Designing a nanobody against deoxyribose-phosphate aldolase

The target is deoxyribose-phosphate aldolase from a candidate division WOR-3 bacterium.

Target sequence: MEEIKNFNKYIDHTILRPEATKQEIIQVCQEAIKYNFATCFLPPCYLKLAKEILKDSQVKLGAPISFPFGYQDTEIKVLETKKAIEEGAEEIDMVINISYLKSKEYDKLLEDISRVVEAAKPYGVKVIVETCYLTREEKIKILEIAIKAGCEYIKTSTGFGPKGAELEDIRLFKELAKDKIKIKASGGIRTYLQAKNLIIAGASRIGTSAGVKIMNEYLNLIGREK

Starting nanobody, numbered sequentially along the chain: DVQLVESGGGVVQPGGSLRLSCVASGYKFSYFIFGWYRQAPGKEREKVAHILIDGSTNYADSAKGRFTISRDESKNTVYLQMNSLRPEDTAAYYCRAILVNNLTAYWGQGTLVTVSS

Here is the predicted structure of the unmutated complex.
């Protein structure tokens, strides 16, 4: 057996479509409780509702910040972060300012991330770097900056870009970061085999809207064991 | 306080049929995935069938075409319909449930099936 132990706690069960209804938000929260996922990630306008639904469970509430484009003003990112935590978020996934990275504005990029990390305390921040837009050299650079800023995770993708998680990006991050920062894979992850391979490559969290399907595939595999 | 109680075992002639039942209690039925396992004297326990929350089923090669796993949520019960029984089906049959929110496995006490020529 090579199946992942405690697999349910690798899953950030996610609904971030702009047209998602209140009913769909409720269903995603209920699914996260049923399978005891790590978190439920959802639009910030539903954080108070989700907090109430999740209150007696072990599922943490997650909020996206500056999502999905990352170029909001730093002061706005800080206010967004503080508001999300006030409303019940315990995990924060912030999109980096990708334009600052591309423009080599590294001091501004570090400041932007560091301000959100400070605002999020005592909770950790996952920085979404949107790997589909980045060169290898830029992936290395943002990994360095994320570590320096004190981020808890580097996260690959918003799910709204042209590509999502790639095994080679997870391997690159794992090799270079070693144990200095954790890795979240996200975007386009729809099967247990995909999630398993990303975890083996070094991801400690999986962001997906297909959590129930993936979990049922996992349960089928462990249900076949003698 | 999860509890699984099997019933329906007995002695049957080759070619006969039996229906095993497993009543689950102590948690919401919809949170379990179920399987039937068996252990013949002197042999290791082996899977016979399982049924997932979405209703999908899987069978060991030895059971395909002869055995059917099903469930009735209104009765908190999982069934194993065993047809065309053979002497090699003689075993203690066990219900297993896995609770999907913590992945804990629970076992019933077993029910004996004897297929004698």
């Amino acid at each position: 057996m090579e199946e992942i132990k405690n697999f349910n706690k690798y899953i950030d069960h996610t609904i971030l479509r702009p047209e998602a209804t209140k009913q769909e938000i409720i269903q995603v929260c209920q699914e996260a409780i049923k399978y005891n996922f790590a978190t439920c990630f959802l639009p910030p306008c539903y954080l108070k509702l989700a907090k109430e639904i999740l209150k007696d469970s072990q599922v943490k509430l997650g909020a996206p910040i500056s999502f999905p484009f990352g170029y909001q003003d730093t002061e706005i990112k800080v206010l967004e972060t503080k508001k999300a935590i006030e409303e019940g978020a315990e995990e924060i996934d912030m999109v980096i300012n990708i334009s600052y990275l591309k423009s080599k504005e590294y001091d501004k990029l570090l400041e932007d991330i560091s301000r959100v990390v400070e605002a999020a305390k005592p909770y950790g921040v996952k920085v979404i770097v949107e790997t589909c837009y980045l060169t290898r050299e830029e992936k290395i650079k943002i990994l360095e900056i994320a570590i320096k800023a004190g981020c808890e995770y580097i996260k690959t993708s918003t799910g709204f870009g042209p590509k999502g998680a790639e095994l080679e990006d997870i391997r690159l991050f794992k090799e270079l970061a070693k144990d200095k920062i954790k890795i979240k894979a996200s975007g386009g992850i729809r099967t247990y085999l995909q999630a398993k391979n990303l975890i083996i490559a070094g991801a400690s969290r999986i962001g997906t809207s297909a959590g129930v399907k993936i979990m049922n595939e996992y349960l089928n595999l462990i249900g076949r064991e003698k | 306080d999860v509890q699984l109680v099997e019933s329906g075992g007995g002695v049957v002639q080759p070619g006969g049929s039996l229906r095993l039942s497993c009543v689950a209690s102590g948690y919401k039925f919809s949170y379990f995935i179920f399987g039937w396992y068996r252990q013949a004297p002197g042999k290791e326990r082996e899977k016979v069938a399982h049924i997932l929350i979405d209703g999908s089923t899987n069978y060991a090669d030895s059971a395909k075409g002869r055995f059917t796993i099903s469930r009735d949520e209104s009765k908190n019960t999982v069934y194993l319909q065993m047809n065309s029984l053979r002497p090699e089906d003689t075993a203690a049959y066990y219900c297993r449930a896995i609770l999907v929110n913590n992945l804990t496995a629970y076992w019933g006490q077993g029910t004996l099936v004897t297929v004698s020529s």

All structures and binding effects described here are computed predictions rather than measurements.

1. The binder mutant N58D+V100D is disfavored by the calculation, so the starting design remains the parent sequence. Binder Val100, in CDR3, rests against target Lys34, Tyr35 and Leu219, while Asn58, in CDR2, only grazes target Arg224. The mutant cannot be placed reliably on the target. A likely cause is the cost of burying a charged aspartate against largely nonpolar surfaces at position 100, although the pair does not isolate that edit.

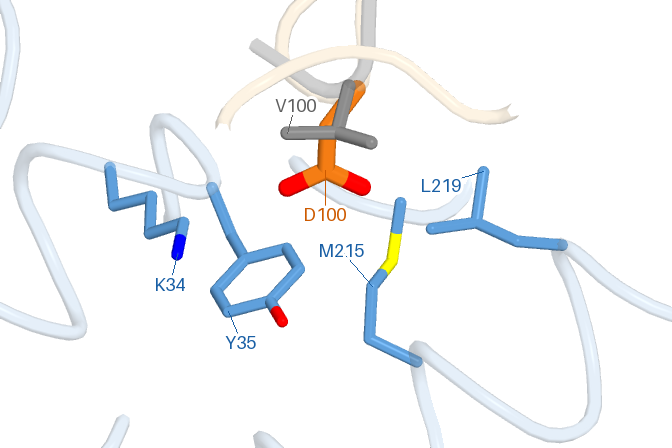
V100D is overlaid on the parent's pose near target Lys34, Tyr35, Met215 and Leu219, with the old side chain gray, the new one orange and target residues blue. Each close-up shows one of several predicted models, with close polar atoms joined by dashes; the discussion ignores those that don't recur across predictions.

2. With N58S+N101S, predicted affinity rises, and both edits enter the parent sequence. The backbone hydrogen bond from CDR3 position 101 moves from target Asn36 to Asn8, and binder Ser58 makes no lasting contact. Framework Tyr37 gains a hydrogen bond to the backbone of target Lys226, while binder His50 loses one to target Asn220. Smaller side chains may let the binder settle differently, but this exchange does not clearly explain the gain.

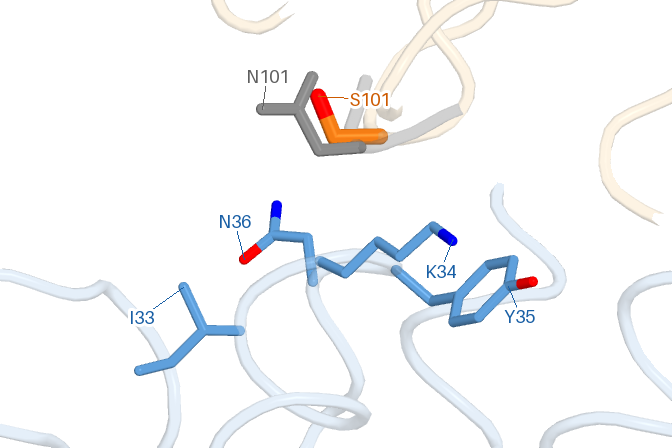
N101S is shown beside target Ile33, Lys34, Tyr35 and Asn36.

3. L52F+A105G is favored by the calculation and becomes the parent sequence. In CDR2, Leu52 lies against target Asn220, whereas Phe52 also reaches Leu219 and Gly223 of the same target helix. CDR3 position 105 has no steady contact before or after. The broader aromatic surface is the plausible source of the gain, though glycine could contribute through loop conformation.

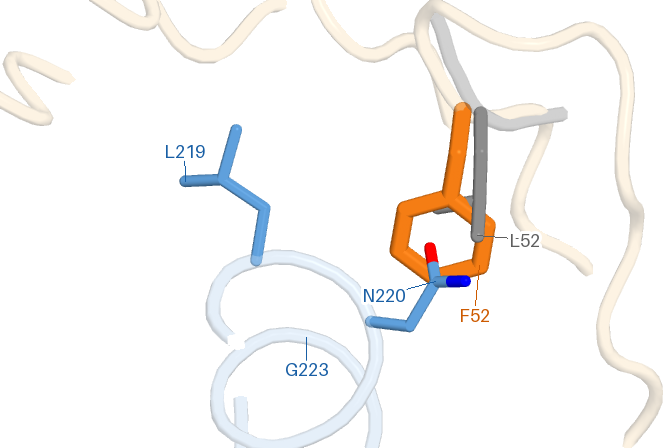
L52F is shown with target Leu219, Asn220 and Gly223.

4. For D54N+S56K, predicted affinity falls sharply, and neither edit is kept. In the parent's CDR2, Asp54 brushes target Asn216 and Asn220, and Ser56 hydrogen-bonds to that same Asn220. The edits remove a negative charge and add a positive one nearby. No dependable complex emerges, so contacts cannot show which change matters.

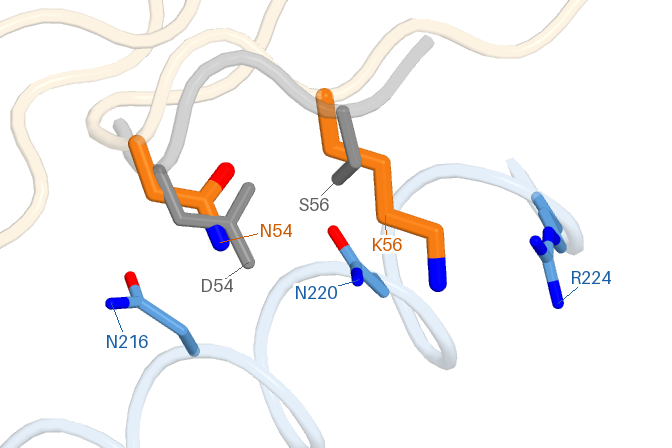
D54N+S56K is shown near target Asn216, Asn220 and Arg224.

5. Y31Q+D54N is strongly disfavored by the calculation, leaving the parent sequence unchanged. Tyr31, in CDR1, leans on target Lys34, and glutamine offers no comparable flat surface for the lysine's hydrocarbon stem. The mutant's placement is uncertain. D54N now appears in two large losses, which suggests that the binder's aspartate matters without proving it.

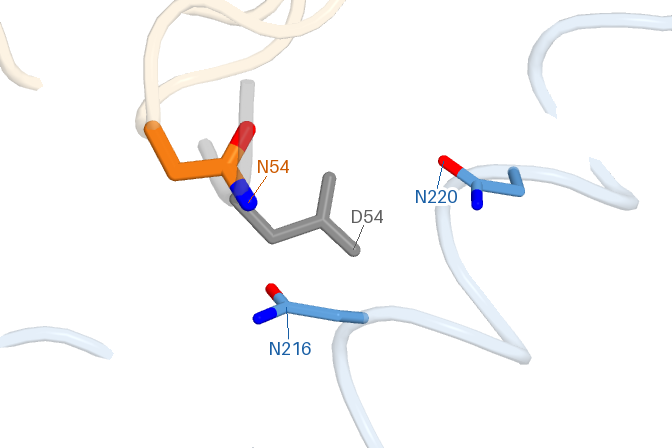
D54N is shown with target Asn216 and Asn220.

6. With F52Y+S101V, predicted affinity falls steeply, and the mutant is dropped. Binder Phe52 covers target Leu219, Asn220 and Gly223, where an added hydroxyl may lack room or a partner. Binder Ser101 bonds to target Asn8 through its backbone, whose conformation a branched valine could restrict. Without a reliable bound structure, either explanation remains open.

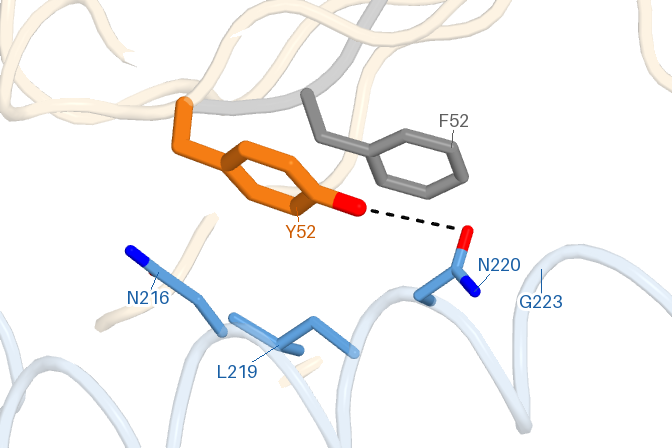
F52Y is shown beside target Asn216, Leu219, Asn220 and Gly223.

7. F52L+L103W is heavily disfavored by the calculation, and the parent sequence stands. The mutant, which has no convincing bound position, gives up the ring at binder position 52 and enlarges CDR3 Leu103, which sits against target Ile222. Earlier designs form a modelled interface with Leu52, so crowding by tryptophan probably adds to any cost of the reversion.

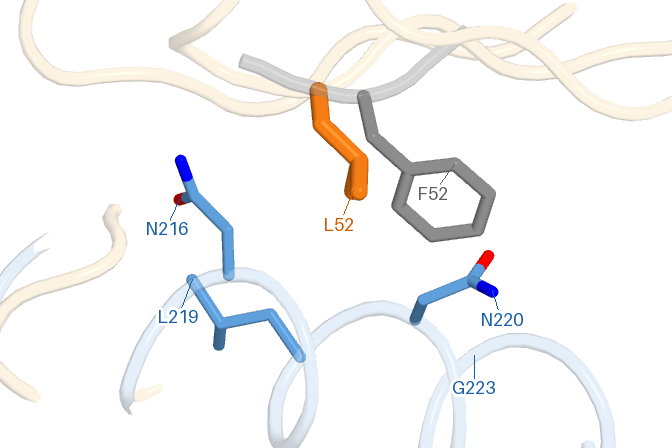
F52L is shown with target Asn216, Leu219, Asn220 and Gly223.

8. Y31V+H50L brings a large fall in predicted affinity and is discarded. In the parent sequence, Tyr31 contacts target Lys34, and CDR2 His50 hydrogen-bonds to the backbone of target Gly223. Leucine's side chain cannot make that bond, and valine has less reach than tyrosine. Either loss could explain why the mutant cannot be positioned with confidence.

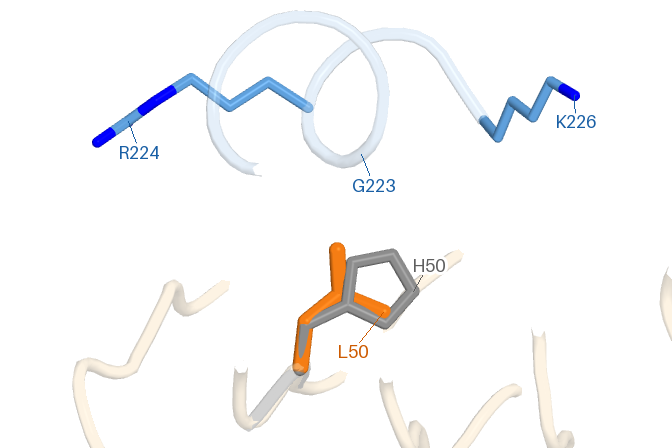
H50L is overlaid on the parent's pose near target Gly223, Arg224 and Lys226.

9. F52D+S58K is strongly disfavored by the calculation and is not carried forward. Aspartate puts a charge where binder Phe52 covers the target helix around Leu219, and lysine brings a like charge toward target Arg224, which binder Ser58 only skims. Both look chemically unsuitable, although no trustworthy complex is available to check this.

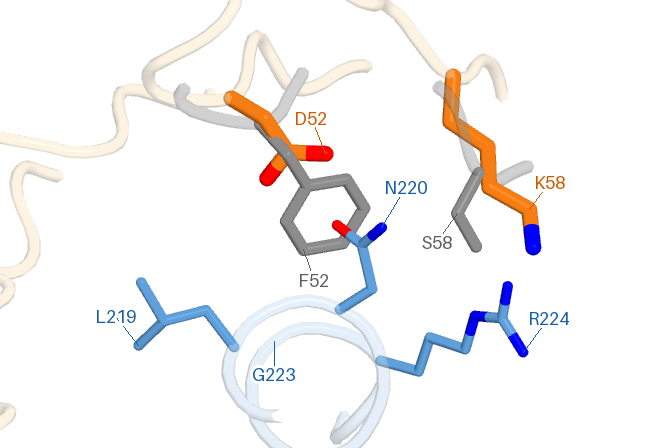
F52D+S58K is shown with target Leu219, Asn220, Gly223 and Arg224.

10. For S56K+S58D, predicted affinity rises, giving a new parent sequence. Binder Asp58 now lies against target Arg224, where opposite charges plausibly help. Binder Lys56 gives up serine's hydrogen bond to target Asn220, but binder Asp54 gains one to that residue. This handover may explain why S56K is tolerated here but not in mutant 4, which also replaces Asp54.

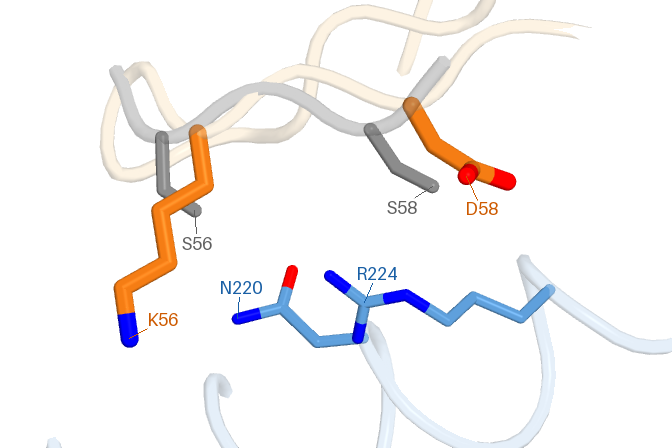
S56K+S58D is shown beside target Asn220 and Arg224.

11. With S30P+K56R, predicted affinity falls far below that of the parent sequence, which is retained. Binder Ser30 and Lys56 make only glancing contact with target Lys34 and Asn220, respectively, and the mutant has no reliable placement, so contacts explain little. Proline might distort CDR1, or the bulkier arginine might fit poorly.

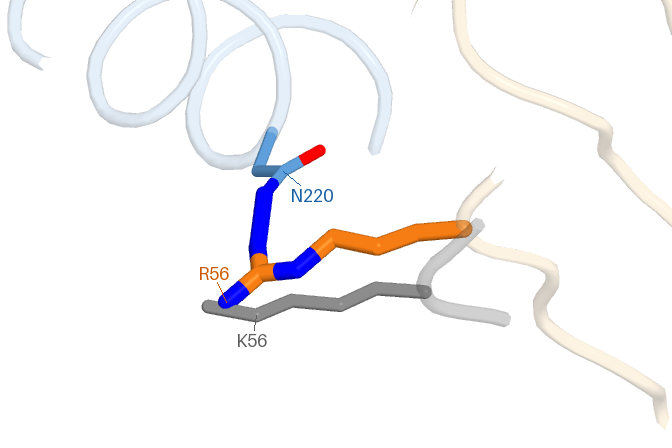
K56R is shown next to target Asn220.

12. I33A+I53P is strongly favored by the calculation, and both edits join the parent sequence. In CDR1, Ala33 keeps only a trace of isoleucine's contact with target Leu219. In CDR2, Pro53 grazes target Lys34, Tyr35 and Asn216, as Ile53 does. The binder shifts, however: its Tyr37 now presses on target Gly223 and hydrogen-bonds to the backbone there and at Arg224. Binder His50 loses its bond to target Gly223, binder Phe52 its packing there, and binder Asp54 its bond to target Asn220. Less bulk and a stiffer loop may together allow better seating.

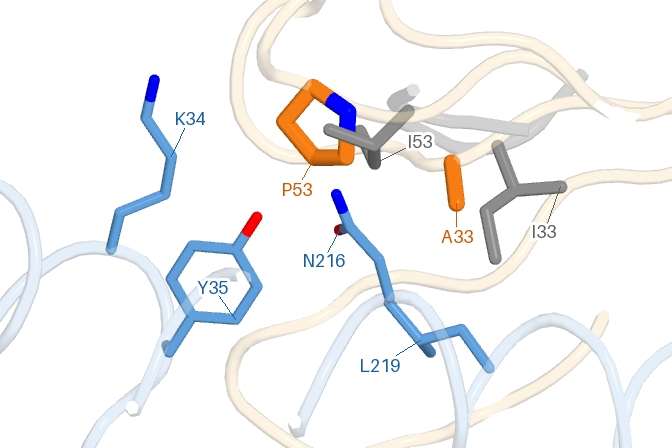
I33A+I53P is shown with target Lys34, Tyr35, Asn216 and Leu219.

13. R96H+I98S makes predicted affinity fall sharply, and the parent sequence stays. In CDR3, Arg96 hydrogen-bonds to the backbone of target Lys226, and Ile98 nestles against target Leu219 and Ile222. The shorter His96 and Ser98 scarcely reach target Gly223 and Leu219, respectively. Losing the polar bond and the hydrophobic packing together probably accounts for the result.

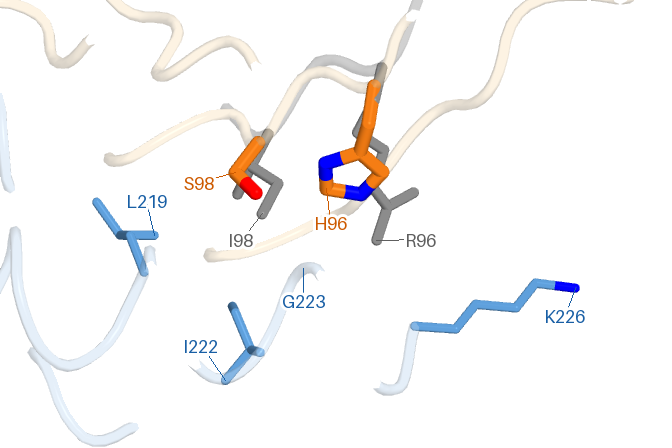
R96H+I98S is shown near target Leu219, Ile222, Gly223 and Lys226.

14. D54Y+S101A is disfavored by the calculation and is not kept. Binder Tyr54 trades aspartate's hydrogen bond to target Asn216 for packing against target Glu31, Lys34 and Tyr35. Binder Ala101 preserves the backbone bonds to target Asn8 and Asn36. Binder Ser30 and Pro53 gain contacts with target Lys34, but in CDR3, Ile98 loses its packing with target Leu219, and Leu103 with target Asn6 and Asn8. The new contacts apparently do not repay those lost.

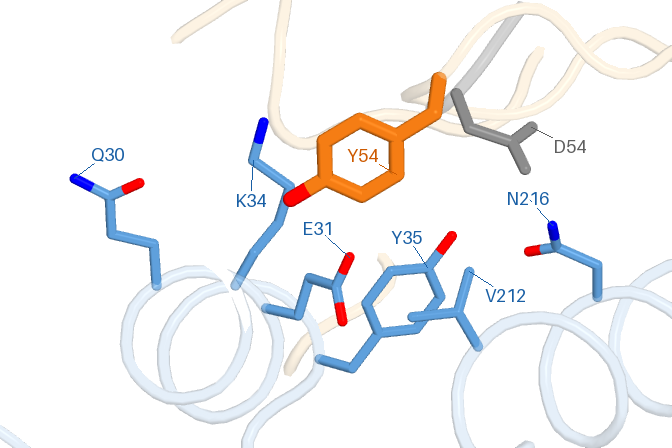
D54Y is shown with target Gln30, Glu31, Lys34, Tyr35, Val212 and Asn216.

The best design is mutant 12, with predicted affinity far above the start and a confidently modelled interface. It carries I33A+L52F+I53P+S56K+N58D+N101S+A105G.

Final sequence: DVQLVESGGGVVQPGGSLRLSCVASGYKFSYFAFGWYRQAPGKEREKVAHIFPDGKTDYADSAKGRFTISRDESKNTVYLQMNSLRPEDTAAYYCRAILVSNLTGYWGQGTLVTVSS

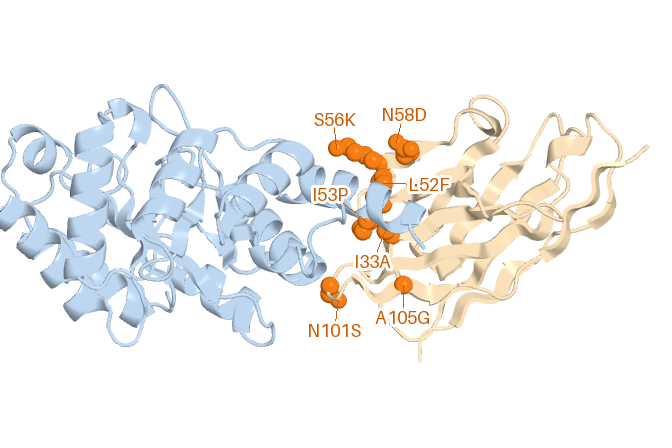
The final complex is shown with the target pale blue, the binder pale orange and side chains that differ from the start as orange spheres.

The predictions favor a binder that covers the target's C-terminal helix and the neighboring Lys34 and Tyr35 with aromatic and aliphatic side chains. Binder Phe52, Ile98 and Val100 surround target Leu219, while binder Tyr31 meets target Lys34 and binder Leu103 meets target Tyr218.

Polar groups complete the modelled interface. Binder Tyr37 and Arg96 bond to the target's C-terminal backbone, binder Lys47 and His50 to target Asn220, and binder Asp54 to target Asn216. The favored combinations also include a small serine at binder position 101, Ala33 with Pro53, and Lys56 with Asp58, although that aspartate ends up against target Asn220 rather than Arg224.

The predictions argue against charged or polar replacements at binder positions 52, 98 and 100, larger side chains at 101 and 103, positive charge at 58, and loss of Tyr31, His50, Asp54 or Arg96. Because every mutant pairs two edits, each single-position preference remains an inference.